Biochemist: Which surface does this nanobody cover on its target, a bacterial ABM domain-containing protein? Both chains are numbered sequentially, without antibody numbering.

Target: MIIITASFISPSAKRADIITLCSEHSARSRAEPGCISHHIHADCDDPGRLFFHEEWQDEAAVAAHFAVPESGDFVKRLAVLVGERPEINLYRAEAVSMAELG

Starting nanobody: QVQLVESGGGMVQPGGSLRLSCAASGFTINRYMTSWVRRAPGKGPEWVSSIMAGSTRTLYADSVKGRFTISRDNAKNTLYLQMNSLKPEDTALYYCAKIDLSENWYDPDWGQGTQVTVSS

Folding the sequences together gives this model.
Amino acid sequence: MIIITASFISPSAKRADIITLCSEHSARSRAEPGCISHHIHADCDDPGRLFFHEEWQDEAAVAAHFAVPESGDFVKRLAVLVGERPEINLYRAEAVSMAELG
Amino acid sequence: QVQLVESGGGMVQPGGSLRLSCAASGFTINRYMTSWVRRAPGKGPEWVSSIMAGSTRTLYADSVKGRFTISRDNAKNTLYLQMNSLKPEDTALYYCAKIDLSENWYDPDWGQGTQVTVSS
């Protein structure tokens, strides 16, 4: 499983547009083969902070996601609205059961 | 300036083969993930294959595994897609992509594409 995260501060003047754009991107991405989950979140303690959390089946699903032209258009538009390039982080992850820890 | 120019498309019969080329300029092809994507008439984009930066590790869509082979010639700065056992459903515009993942950012560049038509 691959986890993708990105966190950024949305300028208040642009926040509604940013949320709409991010929500559309998540909805489109959830329909992609191998997408387990894709959501934009707001920090309850810092309402301007937005956070993507994505779960992808494997590296092939991520390679396919990065090849979607609409995703390329999304990241360019997001960077303009935010005023910076959000840092995107990838993690290779493996689920462990609670029983395995104990 | 980054440029990607695809060639090698054409019309073939089912069961035939084609080799697509993607000539890169303005960047060193080995330093980036590079991919083939196809768009069939009236359809959205479908990822076909990727080759990873600085390695020989490759990934394929299930629909093409065992039939298509992605490769890179660093001396010619060119990406290839060898397509064997072609089927009518492989008919599409095929384009290559440079996917820049450096600096923890996603920055794609696209070619214009080359048409592959598989029909009797």

Structural biologist: It covers a mostly helical stretch beginning at target Glu59, plus the loop from Arg85 to Ile88. The binder's CDR3 reaches both, while its framework and CDR2 lie along the helical stretch. All structures and binding effects here are computed, not measured.

Biochemist: Imagine changing only binder Pro108 to Asn, in CDR3, where proline rests on target Gly72. How would affinity compare?

Structural biologist: Predicted affinity is higher, so this becomes the best design so far. Asn108 hydrogen-bonds to the backbone of target Phe66 and Val68, and its own backbone bonds to target Lys76. The amide probably satisfies polar groups that proline cannot.

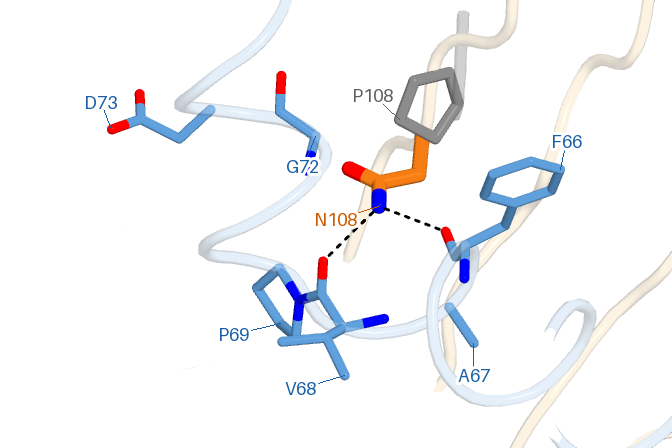
Pro108 to Asn near target Phe66, Val68 and Gly72, with the old side chain gray, the new orange and the target blue. Here and below, any dashes link polar atoms that lie close in one sampled model; some don't hold up in repeat predictions, and the text doesn't count them.

Biochemist: Is binder Ser35 to Leu, Ala97 to Phe and Tyr106 to Gln better, worse or the same? The first two graze target Ala67; the CDR3 tyrosine contacts target Phe66, Ser71, Val75 and Ile88.

Structural biologist: Far worse, by prediction. No reliable pose emerges, so the new contacts are unknown. Losing the aromatic ring or crowding two small positions could be responsible.

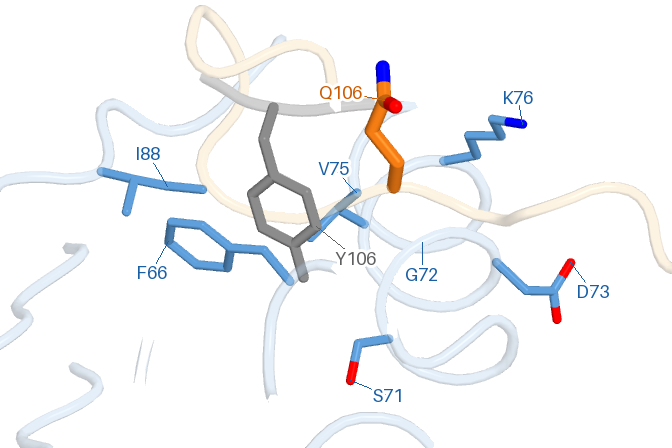
Tyr106 to Gln, overlaid on the earlier pose, near target Phe66, Ser71, Val75 and Ile88.

Biochemist: True or false: binder Met33 to Trp with Asp107 to Tyr changes little. The CDR1 methionine touches target Ala63, and the CDR3 aspartate forms a salt bridge with target Lys76.

Structural biologist: False; predicted binding deteriorates sharply. Trp33 still touches target Ala63, and Tyr107 lies against target Val75, Lys76 and Arg85. That packing may not repay the lost charge pair, or tryptophan may be too bulky.

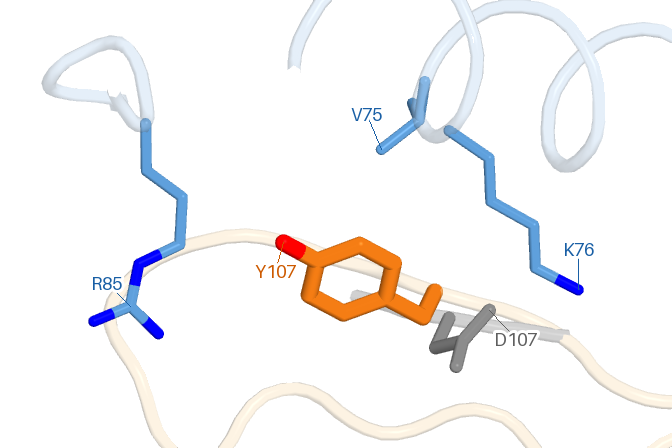
Asp107 to Tyr beside target Val75, Lys76 and Arg85.

Biochemist: Suppose the next step changes binder Leu59 to Met, Trp105 to Gln and Tyr106 to Arg. Leucine touches target Ala60, tryptophan spans target Val75, Ala79 and the loop, and tyrosine sits against target Phe66. What happens to affinity?

Structural biologist: It is predicted to fall steeply, with no dependable pose. Replacing neighboring CDR3 aromatics with flexible polar side chains plausibly removes too much hydrophobic packing.

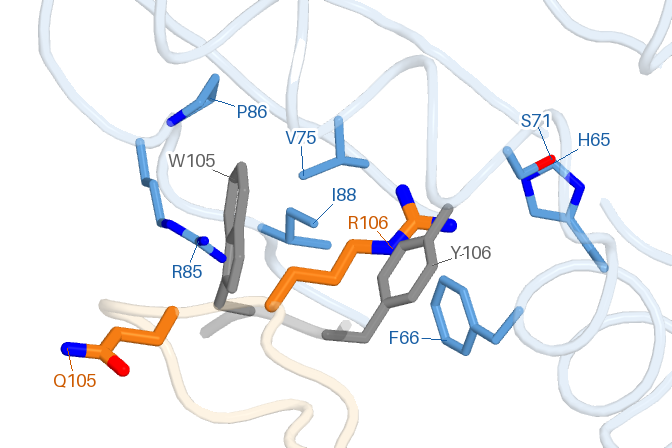
Tyr106 to Arg and Trp105 to Gln near target Phe66, Val75 and Ile88.

Biochemist: Binder Ser35, in CDR1, skims target Ala67, and binder Leu59, in CDR2, meets target Ala60. Is Ser35 to Thr with Leu59 to Phe better, worse or the same?

Structural biologist: Much worse in the prediction. Thr35 packs against target Ala67, and Phe59 against target Glu59 and Ala60. However, binder Arg39 loses its salt bridge to target Glu70 and binder Ile99 leaves target Phe66, suggesting that the added bulk shifts the fit.

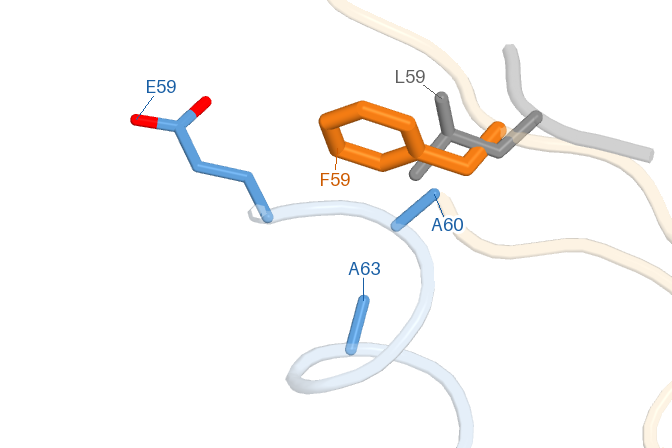
Leu59 to Phe beside target Glu59, Ala60 and Ala63.

Biochemist: True or false: binder Ile99 to Val with Asp107 to Thr hardly matters. The CDR3 isoleucine contacts target Phe66 and Ala67, while aspartate pairs with target Lys76.

Structural biologist: False; predicted binding improves, and both substitutions are kept. Val99 retains both contacts, while Thr107 has no stable partner. The contacts don't explain the gain, but that salt bridge looks dispensable, so its loss alone is unlikely to explain the Tyr107 variant.

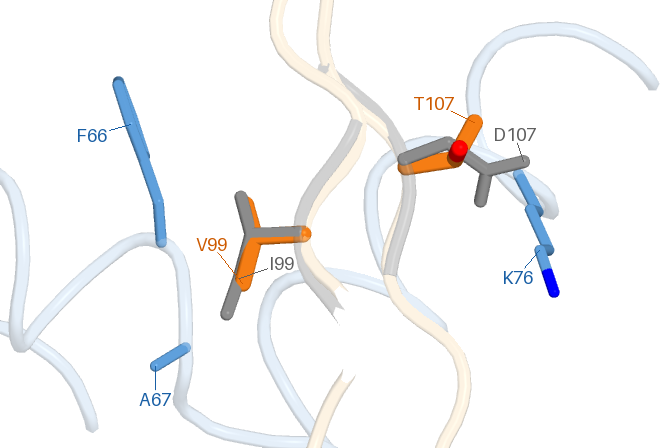
Ile99 to Val and Asp107 to Thr with target Phe66, Ala67 and Lys76.

Biochemist: Picture binder Met33 to Tyr with Trp105 to Asp. Methionine meets target Ala63; tryptophan covers target Val75, Ala79, Arg85, Pro86 and Ile88. How does affinity compare with the best design so far?

Structural biologist: Computed affinity is much lower. Tyr33 hydrogen-bonds to the backbone of target Ala63, and Asp105 forms a salt bridge with target Arg85. These polar gains probably cannot replace the broad tryptophan contact.

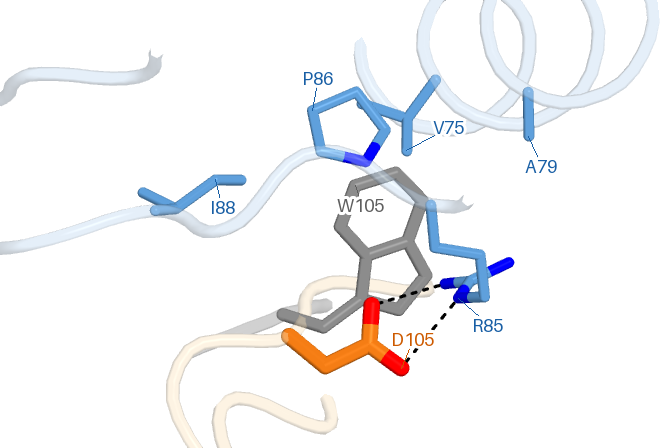
Trp105 to Asp near target Val75, Ala79, Arg85 and Ile88.

Biochemist: Better, worse or the same for binder Met33 to Val, Val99 to Ala and Leu101 to Ile? Methionine touches target Ala63, and both CDR3 residues touch target Phe66.

Structural biologist: Far worse, as modelled. Val33 loses steady contact and Ala99 scarcely reaches target Phe66, though Ile101 still packs there. The shorter side chains likely leave gaps.

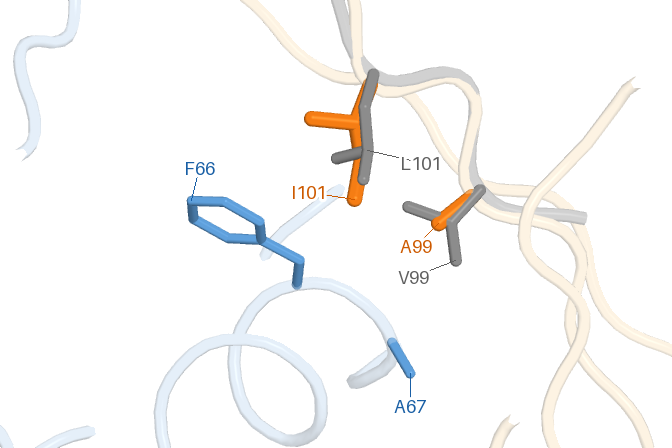
Val99 to Ala and Leu101 to Ile beside target Phe66 and Ala67.

Biochemist: True or false: binder Val99 to Ile, Asn104 to Gly and Trp105 to Glu leave binding similar. Valine contacts target Phe66 and Ala67, asparagine bonds to target Glu87 and Ile88, and tryptophan spans helix and loop.

Structural biologist: False; predicted binding weakens greatly. Ile99 keeps its contacts and Gly104 keeps the backbone bond to target Ile88, but the Glu87 contact disappears. Glu105 touches only target Arg85. A reduced hold on the loop is the likely cost.

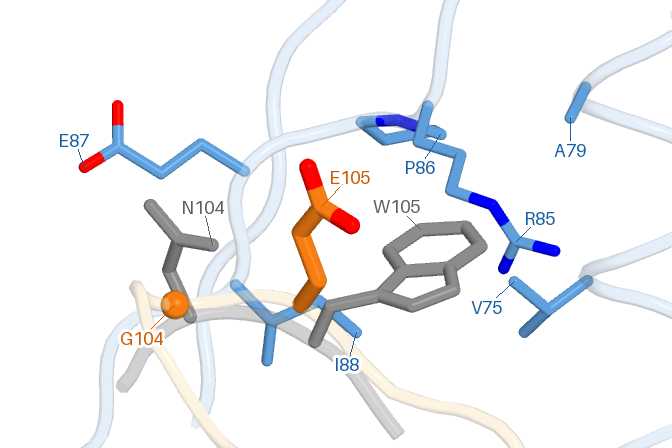
Trp105 to Glu and Asn104 to Gly near target Arg85, Glu87 and Ile88.

Biochemist: Imagine binder Leu101 to Tyr with Asn108 to Ile. Leucine leans on target Phe66, and asparagine bonds to the target backbone. Where does affinity go?

Structural biologist: Far down, in the prediction. Tyr101 still meets target Phe66, while Ile108 rests on target Ala67 and Gly72 without those hydrogen bonds. Their loss is my main suspect, although tyrosine may contribute.

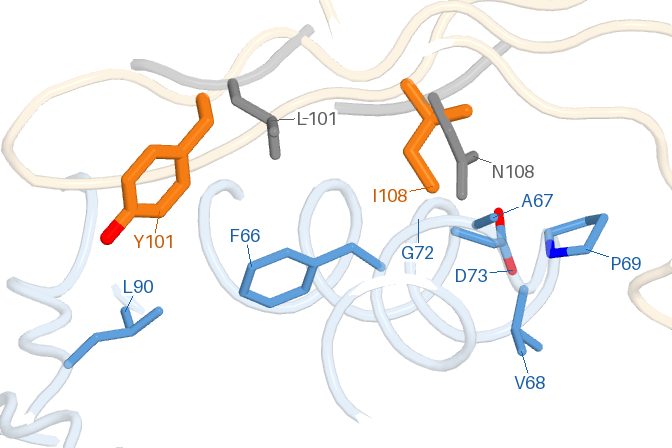
Asn108 to Ile and Leu101 to Tyr near target Phe66, Ala67 and Gly72.

Biochemist: Is binder Asn30 to Gly, Gly54 to Arg and Trp105 to Lys better, worse or the same? The first two, in CDR1 and CDR2, lack steady target contacts; tryptophan still spans helix and loop.

Structural biologist: Better by prediction, and all three carry forward. Gly30 and Arg54 make no lasting contact. Lys105 lies along target Arg85 and Glu87, and binder Tyr106 switches its hydrogen bonding from the backbone of target Ser71 to that of Phe66 and Gly72. Lysine's long chain and positive charge may suit Glu87, but no substitution is isolated here. Evidently tryptophan is not essential.

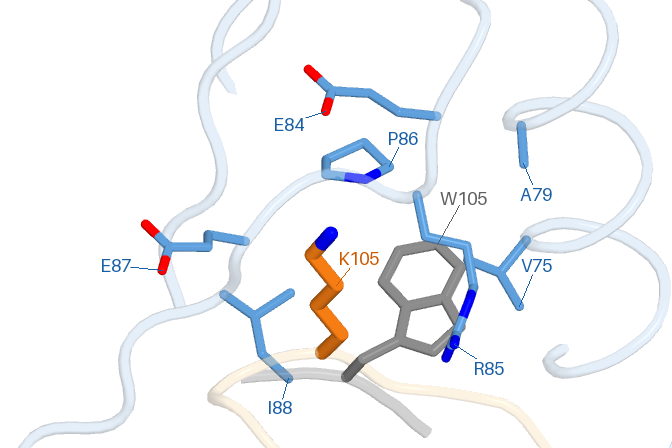
Trp105 to Lys near target Val75, Arg85, Glu87 and Ile88.

Biochemist: True or false: binder Asn108 to Phe alone has little effect. Asparagine currently bonds to target Phe66, Val68 and Lys76.

Structural biologist: False; modelled binding deteriorates severely. The ring touches target Phe66 through Pro69, plus Gly72, but the hydrogen bonds vanish. This single substitution suggests that the site favors a compact polar partner over more hydrophobic surface.

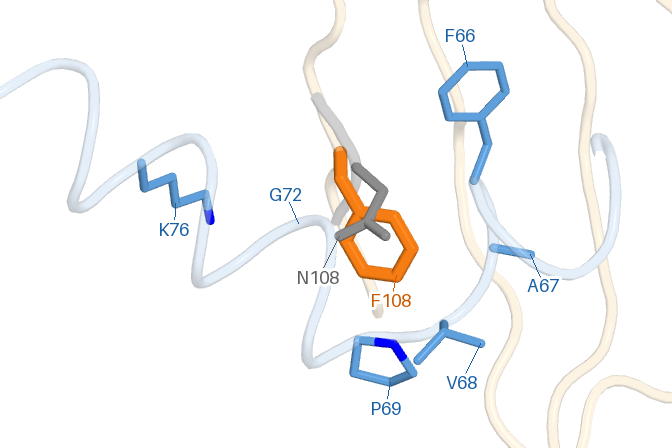
Asn108 to Phe among target Phe66, Val68, Pro69 and Gly72.

Biochemist: Consider binder Val99 to Leu with Lys105 to Met. Valine touches target Phe66 and Ala67, and lysine touches target Arg85 and Glu87. How would affinity compare?

Structural biologist: It is expected to be much lower. Leu99 keeps both partners, whereas Met105 keeps only target Arg85. Losing the positive charge may matter, as may leucine's different branching.

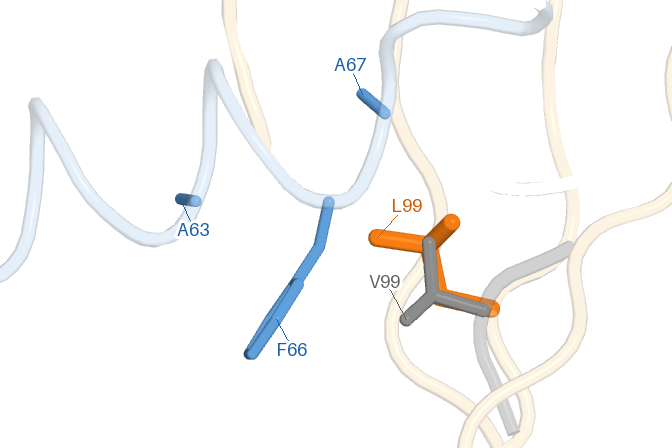
Val99 to Leu beside target Ala63, Phe66 and Ala67.

Biochemist: Better, worse or the same for binder Val99 to Ala, Asn108 to Asp and Asp109 to Glu? The first two engage target Phe66 and its neighbors; the CDR3 aspartate pairs with target Lys76.

Structural biologist: The prediction is far worse. Ala99 and Glu109 lose steady contact, Asp108 only brushes target Gly72 and Lys76, and binder Arg39 parts from target Glu70. Aspartate's side chain cannot donate hydrogen bonds as asparagine's does, which probably contributes.

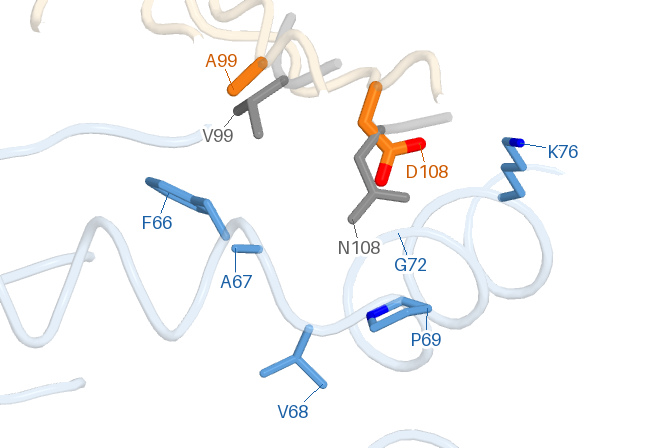
Asn108 to Asp and Val99 to Ala near target Phe66, Val68, Gly72 and Lys76.

Biochemist: True or false: binder Glu103 to Asn with Asn108 to Val changes little. The CDR3 glutamate has no steady partner, while asparagine holds the target backbone.

Structural biologist: False; predicted binding declines. Asn103 also lacks a partner, and Val108 touches only target Gly72. Again, the missing amide is the likely cause.

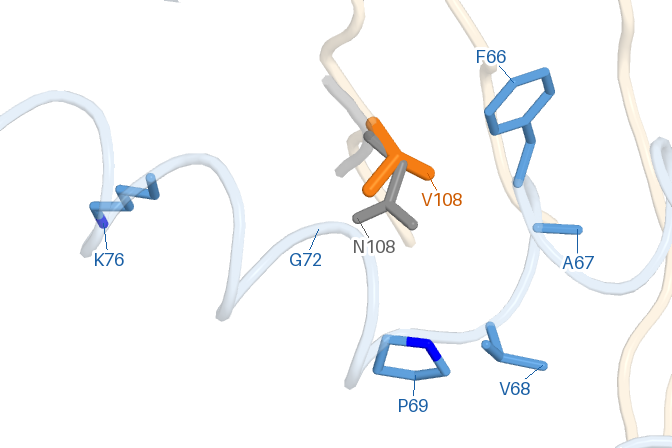
Asn108 to Val near target Phe66, Val68 and Gly72.

Biochemist: Imagine binder Leu101 to Met with Asn104 to Tyr. Leucine contacts target Phe66, and asparagine pairs backbone to backbone with target Ile88. How does affinity respond?

Structural biologist: Computed affinity is lower. Both interactions persist, and Tyr104 adds packing against target Glu87, so the contacts don't explain the decline.

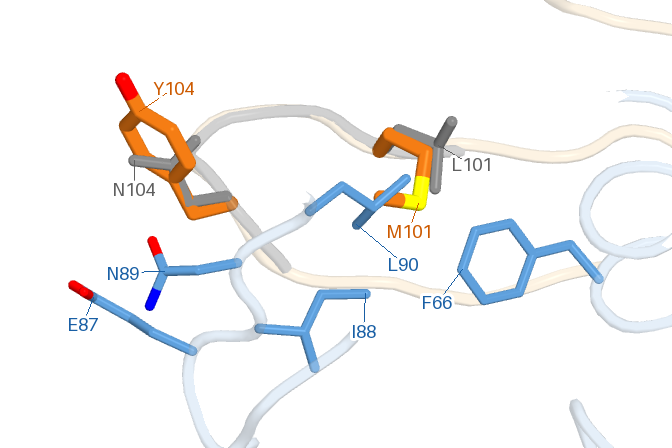
Asn104 to Tyr and Leu101 to Met near target Phe66, Glu87 and Ile88.

Biochemist: Which design is best overall?

Structural biologist: The one carrying Asn30 to Gly, Gly54 to Arg, Ile99 to Val, Trp105 to Lys, Asp107 to Thr and Pro108 to Asn. It is predicted to bind far better than the start, with a confidently modelled interface.

Final nanobody: QVQLVESGGGMVQPGGSLRLSCAASGFTIGRYMTSWVRRAPGKGPEWVSSIMARSTRTLYADSVKGRFTISRDNAKNTLYLQMNSLKPEDTALYYCAKVDLSENKYTNDWGQGTQVTVSS

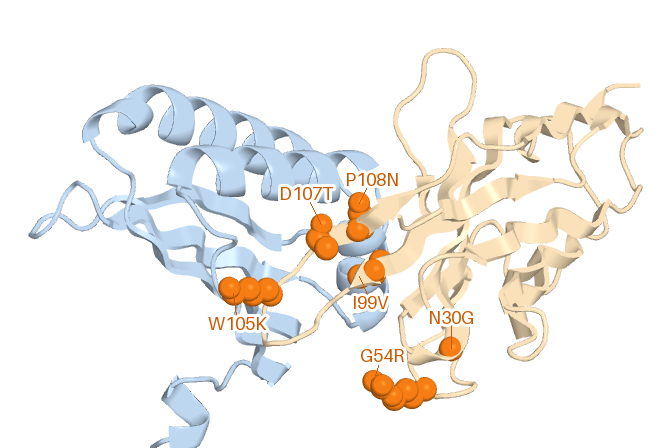
The final complex, with the target pale blue, the binder pale orange and substituted side chains as orange spheres.

Biochemist: So what does this target want from a binder?

Structural biologist: The predictions most clearly favor asparagine at binder position 108, bonding to the backbone of target Phe66 and Val68. They also favor hydrophobic cover around target Phe66 from binder Val99, Leu101 and Tyr106, and backbone pairing between binder position 104 and target Ile88. At binder position 105, lysine or tryptophan appears to suit the loop. Binder Arg39, Arg57 and Asp109 supply salt bridges to target Glu70, Glu59 and Lys76, respectively.

On the binder, the predictions disfavor hydrophobic or acidic residues at 108, acids at 105, alanine at 99, extra bulk at 35 and loss of the ring at 106. Apart from phenylalanine at 108, those warnings come from combined substitutions, so each is tentative.